# Designing an antibody Fv against 4-hydroxybenzoyl-CoA thioesterase

The starting design is an antibody Fv that the prediction cannot place reliably on its target, 4-hydroxybenzoyl-CoA thioesterase. Every structure and binding outcome here is computed, and none comes from an experiment.

Target sequence: MTGRTAVTRTRVRFGETDAAGIVFYPTFFVWFDLGTTALLRSAATESLRLGDGHPRWPLPIVESGARFSAPLYFDDPIAIRSSVVEIGTRSLRVEHVILRGETEVARGFEVRVFIAVGEGGAIASEPLPDELRASLSAAITVDDRD

Starting design: VH: EVQLVQSGAEVKKPGASVKVSCKASGYTVSSYETYWVRQAPGQGLEWIGEILAAIGYKNFNEKFKSRATLTVDTSTSTAYLELSSLRSEDTAVYYCARDFNVFYWGQGTLVTVSS VL: DIQMTQSPSSLSASVGDRVTITCKASQNIGSYLAWFQQKPGKAPKGLIYSASNLESGVPSRFSGSGSGTDFTLTISSLQPEDFATYYCQQEYSDTLTFGQGTKVEIK

Predicted structure:
Amino acid sequence: MTGRTAVTRTRVRFGETDAAGIVFYPTFFVWFDLGTTALLRSAATESLRLGDGHPRWPLPIVESGARFSAPLYFDDPIAIRSSVVEIGTRSLRVEHVILRGETEVARGFEVRVFIAVGEGGAIASEPLPDELRASLSAAITVDDRD
Amino acid sequence: EVQLVQSGAEVKKPGASVKVSCKASGYTVSSYETYWVRQAPGQGLEWIGEILAAIGYKNFNEKFKSRATLTVDTSTSTAYLELSSLRSEDTAVYYCARDFNVFYWGQGTLVTVSS
Amino acid sequence: DIQMTQSPSSLSASVGDRVTITCKASQNIGSYLAWFQQKPGKAPKGLIYSASNLESGVPSRFSGSGSGTDFTLTISSLQPEDFATYYCQQEYSDTLTFGQGTKVEIK
């Protein structure tokens, strides 16, 4: 299935490149995280706000990976396309495609588990909040250029 | 492709233990919840418990909690259910399943407990 | 524990019939309700997740509806391969529970 999709558009910043002049590979994982954040923000309801009032995404990663197809250089325009591709009771899988124009330059994924912070800060796995699961499952695309 | 292949049928005497295996392919077994469910002859489905090994999470139906052990061996990509102190009413087909919006089920393992 | 009560326990129907199966939860479970199909001698197969979302590869004649405590599985035009037992399952609580099943038989 393909659920909610978020497209985040940005440009490669100078600090994101290495001594060889290409994007330093951990940057792609920062971009994956930005994409997931865009998904969650676009799907967000009151259920994603923790008791301290800050938006929090209690969805730690349990698995992540990437494949790189082409380099990126300072000031290249990119789109981060992030989609929910699997969703379960307690977990979800997000796939990310990094595009320079129409060209896929990298692809990655994140498997995340929903947690609850209990009394004393204890962490347990919980079912995804109902409204959030419905919103993430809906085949809706949100593009930040809008 | 995601596939779950379970160990073969078992015949046990009352008081013994059984260990059912569930070999996962097509995904990292510790990253996803593995459910265990059983079905006695002519009966409905009964949840035994679940494990999400990547975060150390286990949860059991209270009925089985004292007798059931759930483990995952990531080196062999295999989940295990061990049920001890078997009784005749434990005779059932035992299933493993992966918990996502697309459920993948093992083929089932018949465990027969008879004197 | 959250009890799941299915109705009816069995029904007879003909190919082409519209079939409706209900599932009632003992407390509000939001939309944390799944439907499974099981044929004799086979493992269950998922049909519906989150009360109304069709699993991949499931024919569009299957649909789910409801929220809170009352849920419905509908088969709009019964096909020969749909004669099976259907189970609902709640995933709201830590302790997962199934309905007792509904057997759909050929008339």

Heavy-chain residues carry the prefix H:, light-chain residues L:, and target residues no prefix. Numbering is sequential along each chain. Each candidate is built on and compared with the parent sequence, the best design so far.

## 1. H:D99T

H:D99T, in CDR-H3, comes out behind in the prediction. The change trades a negative charge for a small, branched hydroxyl side chain. Neither version has a dependable placement, so contacts cannot explain the result. The starting design remains the parent sequence.

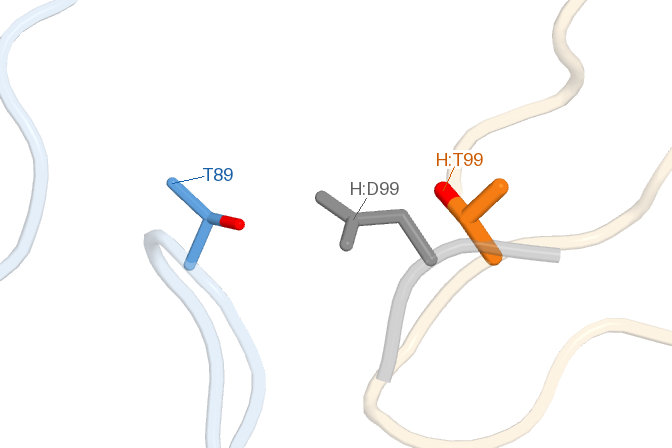
H:D99T near Thr89, with the old side chain in gray, the new one in orange and the target in blue. Dashes in these pictures mark polar contacts in a single prediction; the description keeps to bonds found in a majority of the models.

## 2. H:Y57Q and H:V102P

Together, H:Y57Q in CDR-H2 and H:V102P in CDR-H3 are predicted to improve binding. The Fv now settles into a defined position, where H:Gln57 rests against Ser125 and forms hydrogen bonds to it, including to its backbone. H:Pro102 makes no lasting contact, though proline may help by stiffening the loop. Either change could be responsible, and both are carried forward.

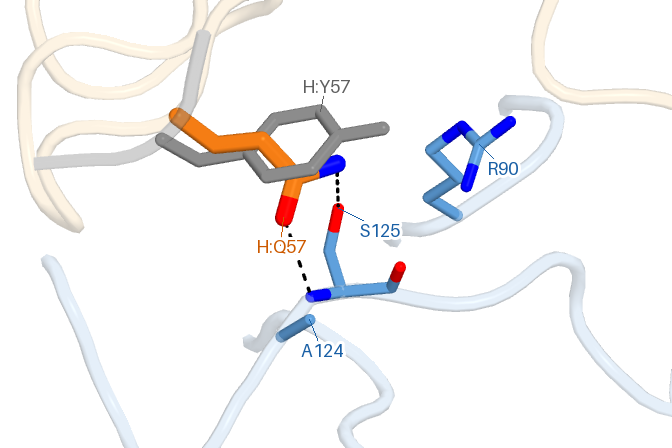
H:Y57Q with Arg90, Ala124 and Ser125.

## 3. L:S31F and L:E91Q

The candidate combining L:S31F in CDR-L1 with L:E91Q in CDR-L3 comes out far behind in the prediction. In the parent sequence, L:Ser31 hydrogen-bonds to Asp130, while L:Glu91 hydrogen-bonds to Thr89 and forms a salt bridge with Arg133. The changes remove a hydroxyl and a charge facing these polar residues, and the Fv loses its defined position. Their effects cannot be separated here, and neither is kept.

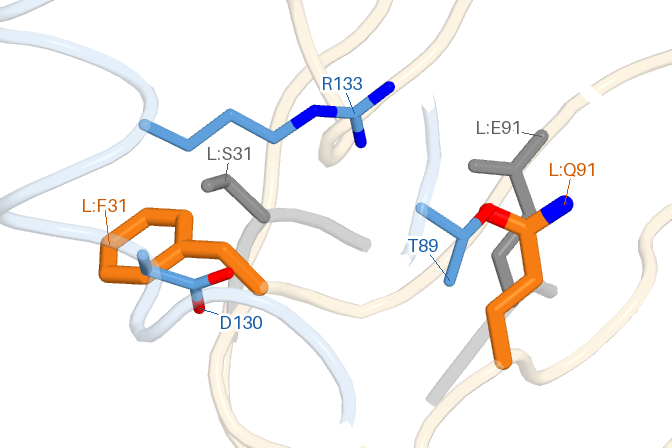
L:E91Q and L:S31F with Thr89, Asp130 and Arg133.

## 4. H:Y27R

On its own, H:Y27R in CDR-H1 is predicted to improve binding. The tyrosine has no persistent contact, whereas the arginine forms a salt bridge with Glu86 and lies against Arg93. The new charge pair appears to outweigh any repulsion between the arginines. Elsewhere, H:Asp99 gains contacts with Thr89, H:Arg98 gives up its own bridge to Glu86, and H:Phe100 leaves Leu92. H:Arg27 joins the parent sequence.

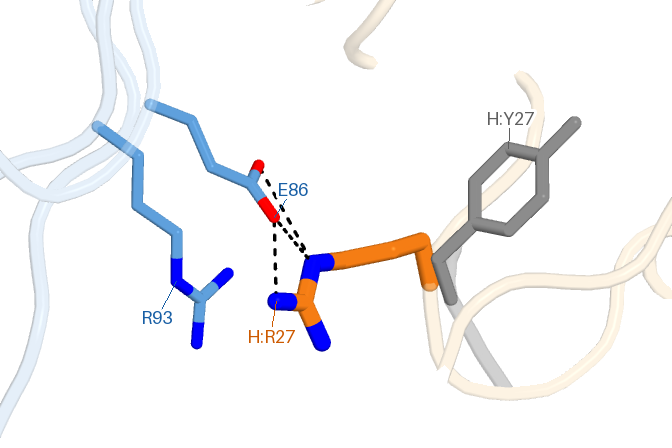
H:Y27R with Glu86 and Arg93.

## 5. H:F100L and L:E91Q

Pairing H:F100L in CDR-H3 with L:E91Q puts this candidate ahead in the prediction. The smaller leucine sits against Glu86, as the phenylalanine does. L:Gln91 lacks the salt bridge to Arg133 but hydrogen-bonds to Thr89 and, through its backbone, to Arg90. Hydrogen bonds from other residues to Thr89, Asp130 and Arg133 disappear, so the contacts give no clear reason for the gain.

Both changes are kept. The result suggests that L:S31F is the larger problem in candidate 3, although the parent sequences differ.

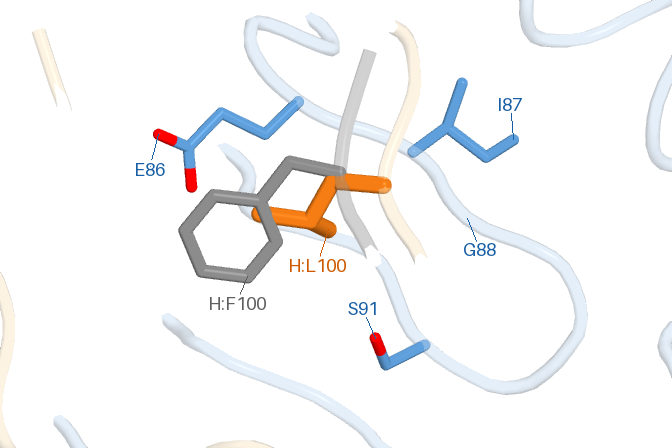
H:F100L with Glu86, Ile87, Gly88 and Ser91.

## 6. H:Q57F, H:D99S and L:Y32H

The combination of H:Q57F, H:D99S and the CDR-L1 change L:Y32H is predicted to improve binding. H:Phe57 trades the hydrogen bonds to Ser125 for packing against Arg90, whose long side chain suits an aromatic neighbor. Where H:Asp99 contacts Thr89, H:Ser99 lies against Glu86 and hydrogen-bonds to the Ile87 backbone. A neutral residue plausibly fits better beside that glutamate.

L:Tyr32 touches Pro127 and Asp130 and bonds to the Leu128 backbone, while the histidine stays on Asp130 and hydrogen-bonds to Arg133. The whole Fv also shifts, bringing CDR-H1 into new contacts with Gly88, Arg93 and Val111. No single change can take the credit, and all three go forward.

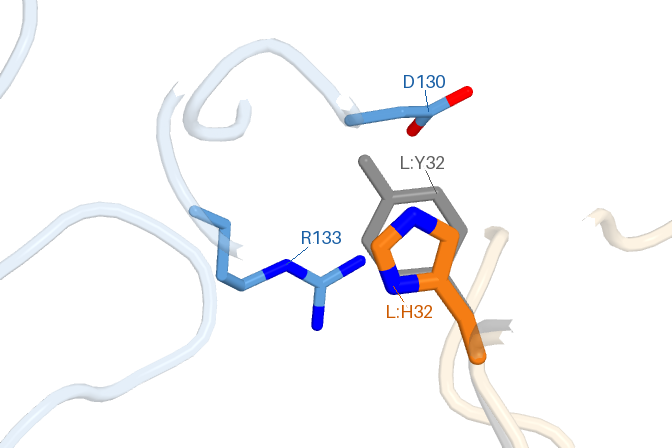
L:Y32H with Asp130 and Arg133, the old binder superimposed on the new pose.

## 7. H:E33T and L:S56H

H:E33T in CDR-H1 and L:S56H in CDR-L2 are predicted to impair binding severely. H:Glu33 hydrogen-bonds to the backbone of Thr89, Arg90 and Ser91, as suits a carboxylate facing a turn. The shorter threonine loses this hold, and the bonds from H:Tyr35 to Thr89 vanish too. L:Ser56 only grazes Met1 and the histidine has no stable contact, so H:E33T is the likelier cause. Both are discarded.

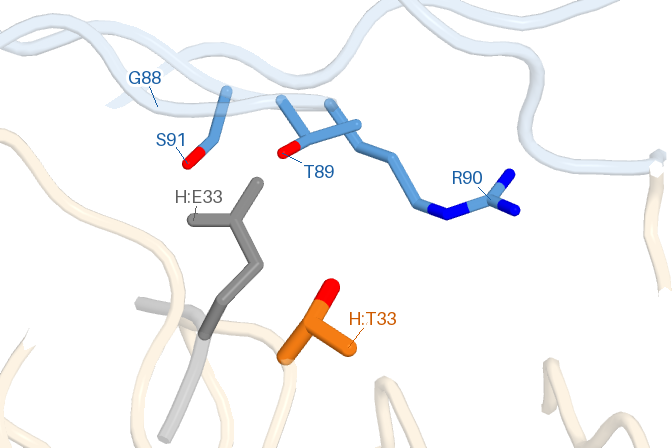
H:E33T with Gly88, Thr89, Arg90 and Ser91.

## 8. H:F57W and H:N101F

With H:F57W and the CDR-H3 change H:N101F, predicted binding is about unchanged. Tryptophan takes over the packing against Arg90. H:Phe101 retains the backbone hydrogen bond with Ile87 and adds packing against Thr2, Gly3 and Ile87. Losses elsewhere, including a salt bridge from H:Glu50 to Arg90, may offset the added surface. The parent sequence stands.

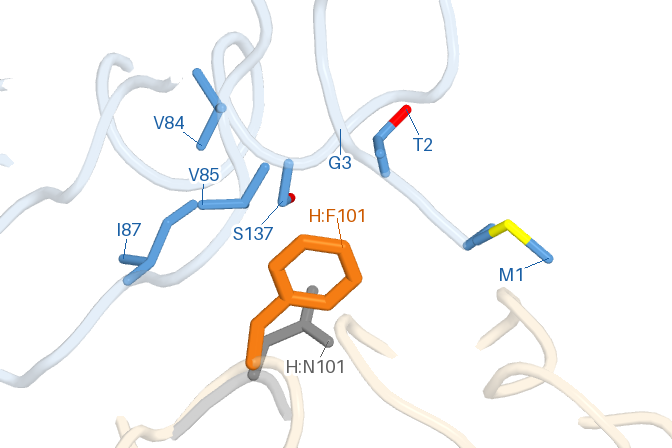
H:N101F with nearby residues including Thr2, Gly3, Ile87 and Ser137.

## 9. H:R27Y, H:F57Y and H:S99R

This candidate carries H:R27Y, H:F57Y and H:S99R, and falls far behind in the prediction. It has no reliable placement. In the parent sequence, H:Arg27 bridges to Glu86 and Glu95, H:Phe57 leans on Arg90, and H:Ser99 sits close to the Ile87 backbone. Tyrosine cannot replace those salt bridges, and arginine may be too long for the serine's place. The effect of the added hydroxyl on H:Tyr57 is unknown. None of the changes is retained.

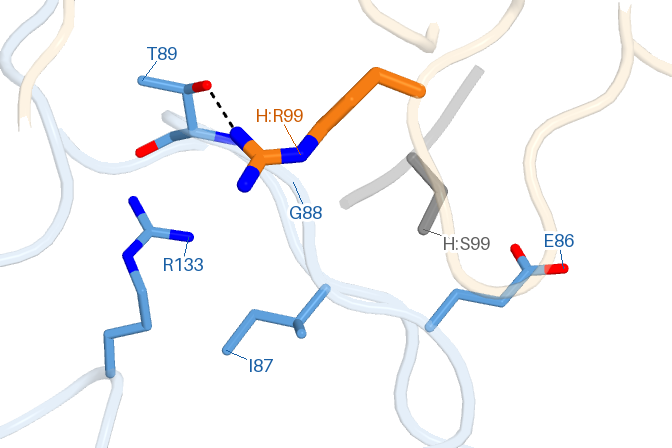
H:S99R with Glu86, Ile87, Gly88, Thr89 and Arg133.

## 10. H:Y35F and H:I55G

Making H:Y35F in CDR-H1 alongside H:I55G in CDR-H2 is predicted to impair binding greatly. The first removes the hydroxyl that hydrogen-bonds to Thr89, and the second removes the hydrophobic side chain covering Val113. The Fv no longer finds a clear position. Either loss could account for this, and both changes are dropped.

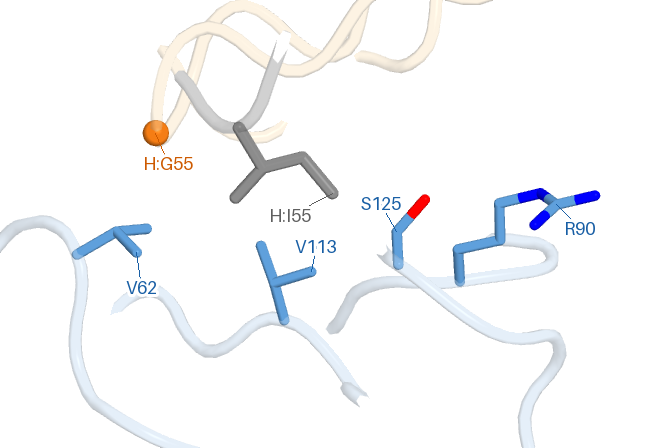
H:I55G with Val62, Arg90, Val113 and Ser125.

## 11. H:R27Y and H:S99F

H:R27Y with H:S99F comes out far behind in the prediction. The changes remove the charge that pairs with Glu86 and Glu95 and the hydroxyl that bonds to Ile87, leaving the placement uncertain. Candidate 2 holds a position with H:Tyr27, so bulk in place of H:Ser99 probably adds to the damage, though it is not tested alone. The parent sequence is unchanged.

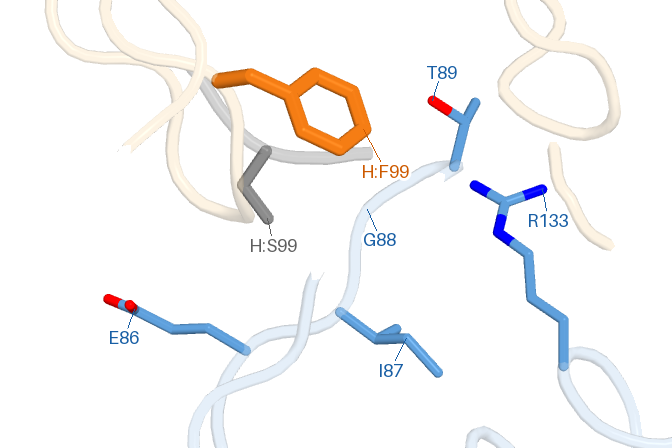
H:S99F with Glu86, Ile87, Gly88, Thr89 and Arg133.

## 12. H:Y32G and H:N101L

Binding is predicted to improve with H:Y32G in CDR-H1 and H:N101L. H:Leu101 preserves the backbone hydrogen bond with Ile87 and adds hydrophobic packing against it. H:Gly32 only brushes Ser91, giving up the tyrosine's contacts with Glu86, Arg93 and Val111. H:Glu50 also loses its bridge to Arg90.

The leucine's packing may help, or glycine may relax CDR-H1, but the contacts alone do not explain the net gain. Both changes enter the parent sequence.

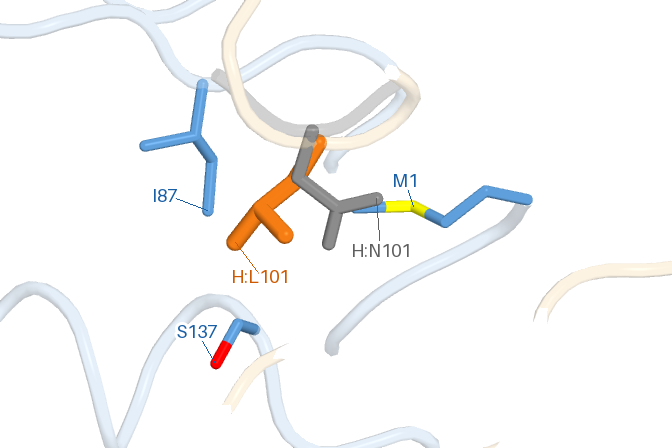
H:N101L with Met1, Ile87 and Ser137.

## 13. H:E50D and H:L100N

H:E50D in CDR-H2, combined with H:L100N, is predicted to impair binding. The shorter aspartate loses the hydrogen bond that H:Glu50 makes to Thr89. H:Asn100 keeps the leucine's contacts with Ile87 and Gly88 and adds a hydrogen bond to Arg133. The lost reach, or the cost of taking an amide out of water, may outweigh that addition. Neither change is adopted.

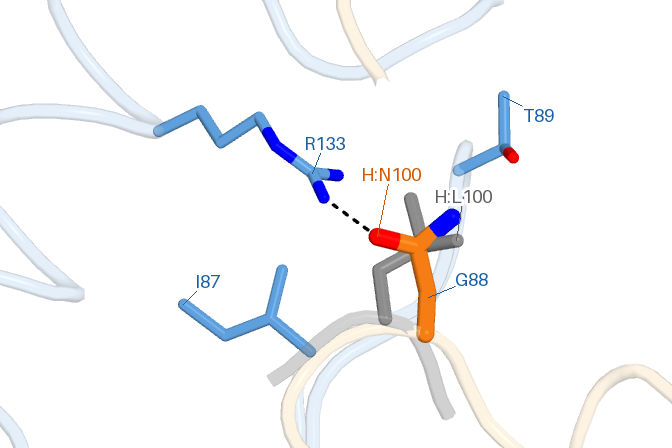
H:L100N with Ile87, Gly88, Thr89 and Arg133.

## 14. L:Y92S

L:Y92S, in CDR-L3, comes out about level in the prediction. The tyrosine packs against Asp130, while serine makes only glancing contact with Asp130 and Arg133. The ring therefore seems to contribute little. The parent sequence keeps L:Tyr92.

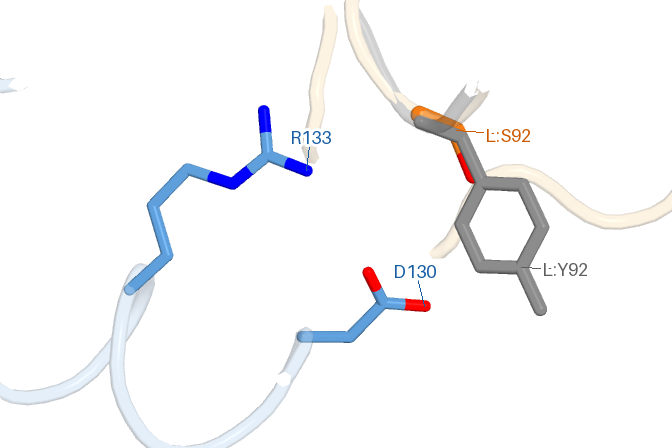
L:Y92S with Asp130 and Arg133.

## 15. H:V29I and H:F103I

H:V29I in CDR-H1 and H:F103I in CDR-H3 leave predicted binding much as it is. Neither position contacts the target consistently, before or after, and both remain hydrophobic, which may be why the swaps are tolerated. They are not carried forward.

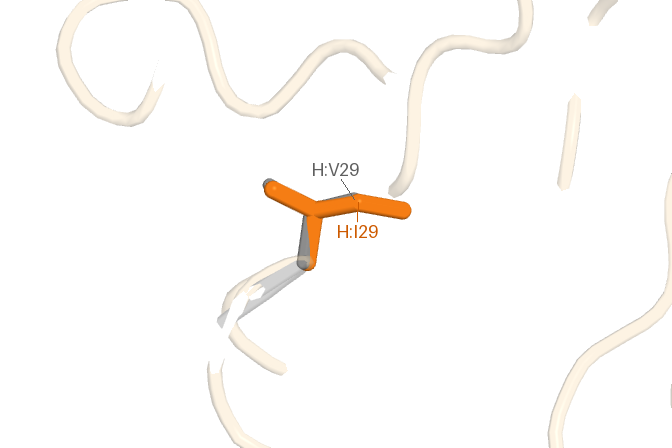
H:V29I, with no target residue near enough to draw.

## 16. H:Y35R and H:L100T

The candidate with H:Y35R and H:L100T lands far behind in the prediction. H:Arg35 still hydrogen-bonds to Thr89 but lacks the tyrosine's bond to its backbone. H:Thr100 touches Glu86 and Ile87 without the leucine's backbone pairing to Ile87. The Fv shifts and, despite some new CDR-H1 contacts, loses the links from H:Arg27 to Glu86 and from H:Thr28 to Glu63. Either change may pull the loops out of alignment, and neither is kept.

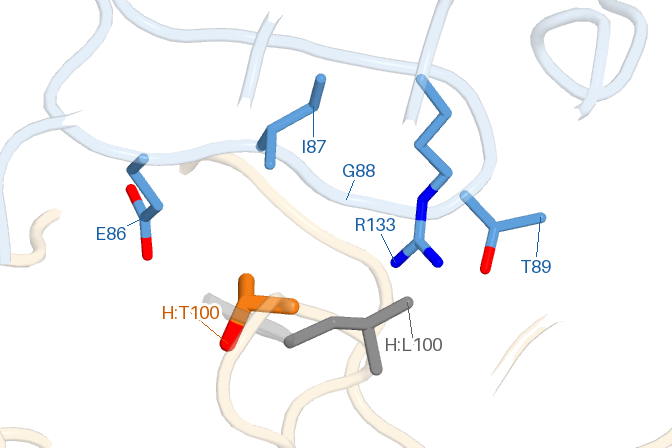
H:L100T with Glu86, Ile87, Gly88, Thr89 and Arg133.

## The resulting design

Candidate 12 is the best overall and comes out far ahead of the start in the prediction, with a confidently modelled interface. It carries H:Y27R, H:Y32G, H:Y57F, H:D99S, H:F100L, H:N101L, H:V102P, L:Y32H and L:E91Q.

Final design: VH: EVQLVQSGAEVKKPGASVKVSCKASGRTVSSGETYWVRQAPGQGLEWIGEILAAIGFKNFNEKFKSRATLTVDTSTSTAYLELSSLRSEDTAVYYCARSLLPFYWGQGTLVTVSS VL: DIQMTQSPSSLSASVGDRVTITCKASQNIGSHLAWFQQKPGKAPKGLIYSASNLESGVPSRFSGSGSGTDFTLTISSLQPEDFATYYCQQQYSDTLTFGQGTKVEIK

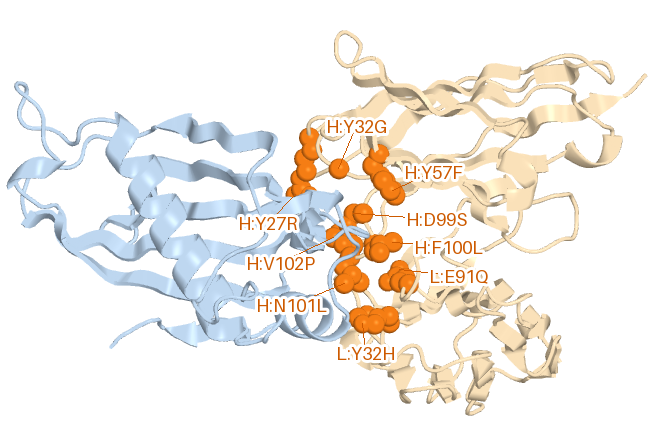
The whole final complex, with the target in pale blue, the binder in pale orange and side chains that differ from the start as orange spheres.

## What this target wants from a binder

The predictions favor a binder that hydrogen-bonds to the backbone of the strand and turn from Glu86 to Ser91. A small, neutral H:Ser99 and the backbones of H:Leu100 and H:Leu101 engage Ile87. The long carboxylates of H:Glu33 and H:Glu50 and the hydroxyl of H:Tyr35 hold the turn around Thr89. Beside this core, H:Arg27 supplies a positive charge for Glu86 and Glu95, and is the only gain shown by a single change.

Around these polar contacts, the favored design places hydrophobic H:Leu52 and H:Ile55 on Val113, an aromatic H:Phe57 on Arg90, and a polar L:His32 on the helix bearing Asp130 and Arg133. The ring of L:Tyr92 appears dispensable, and larger aromatics at H:57 and H:101 together bring no predicted gain.

The predictions disfavor candidates that shorten H:Glu33 or H:Glu50, replace H:Tyr35, or combine the loss of H:Arg27 with bulk at H:99. Candidates with a polar residue at H:100, glycine at H:55 or phenylalanine at L:31 also fall behind. These cautions all come from combined changes, so the share of each position remains an inference.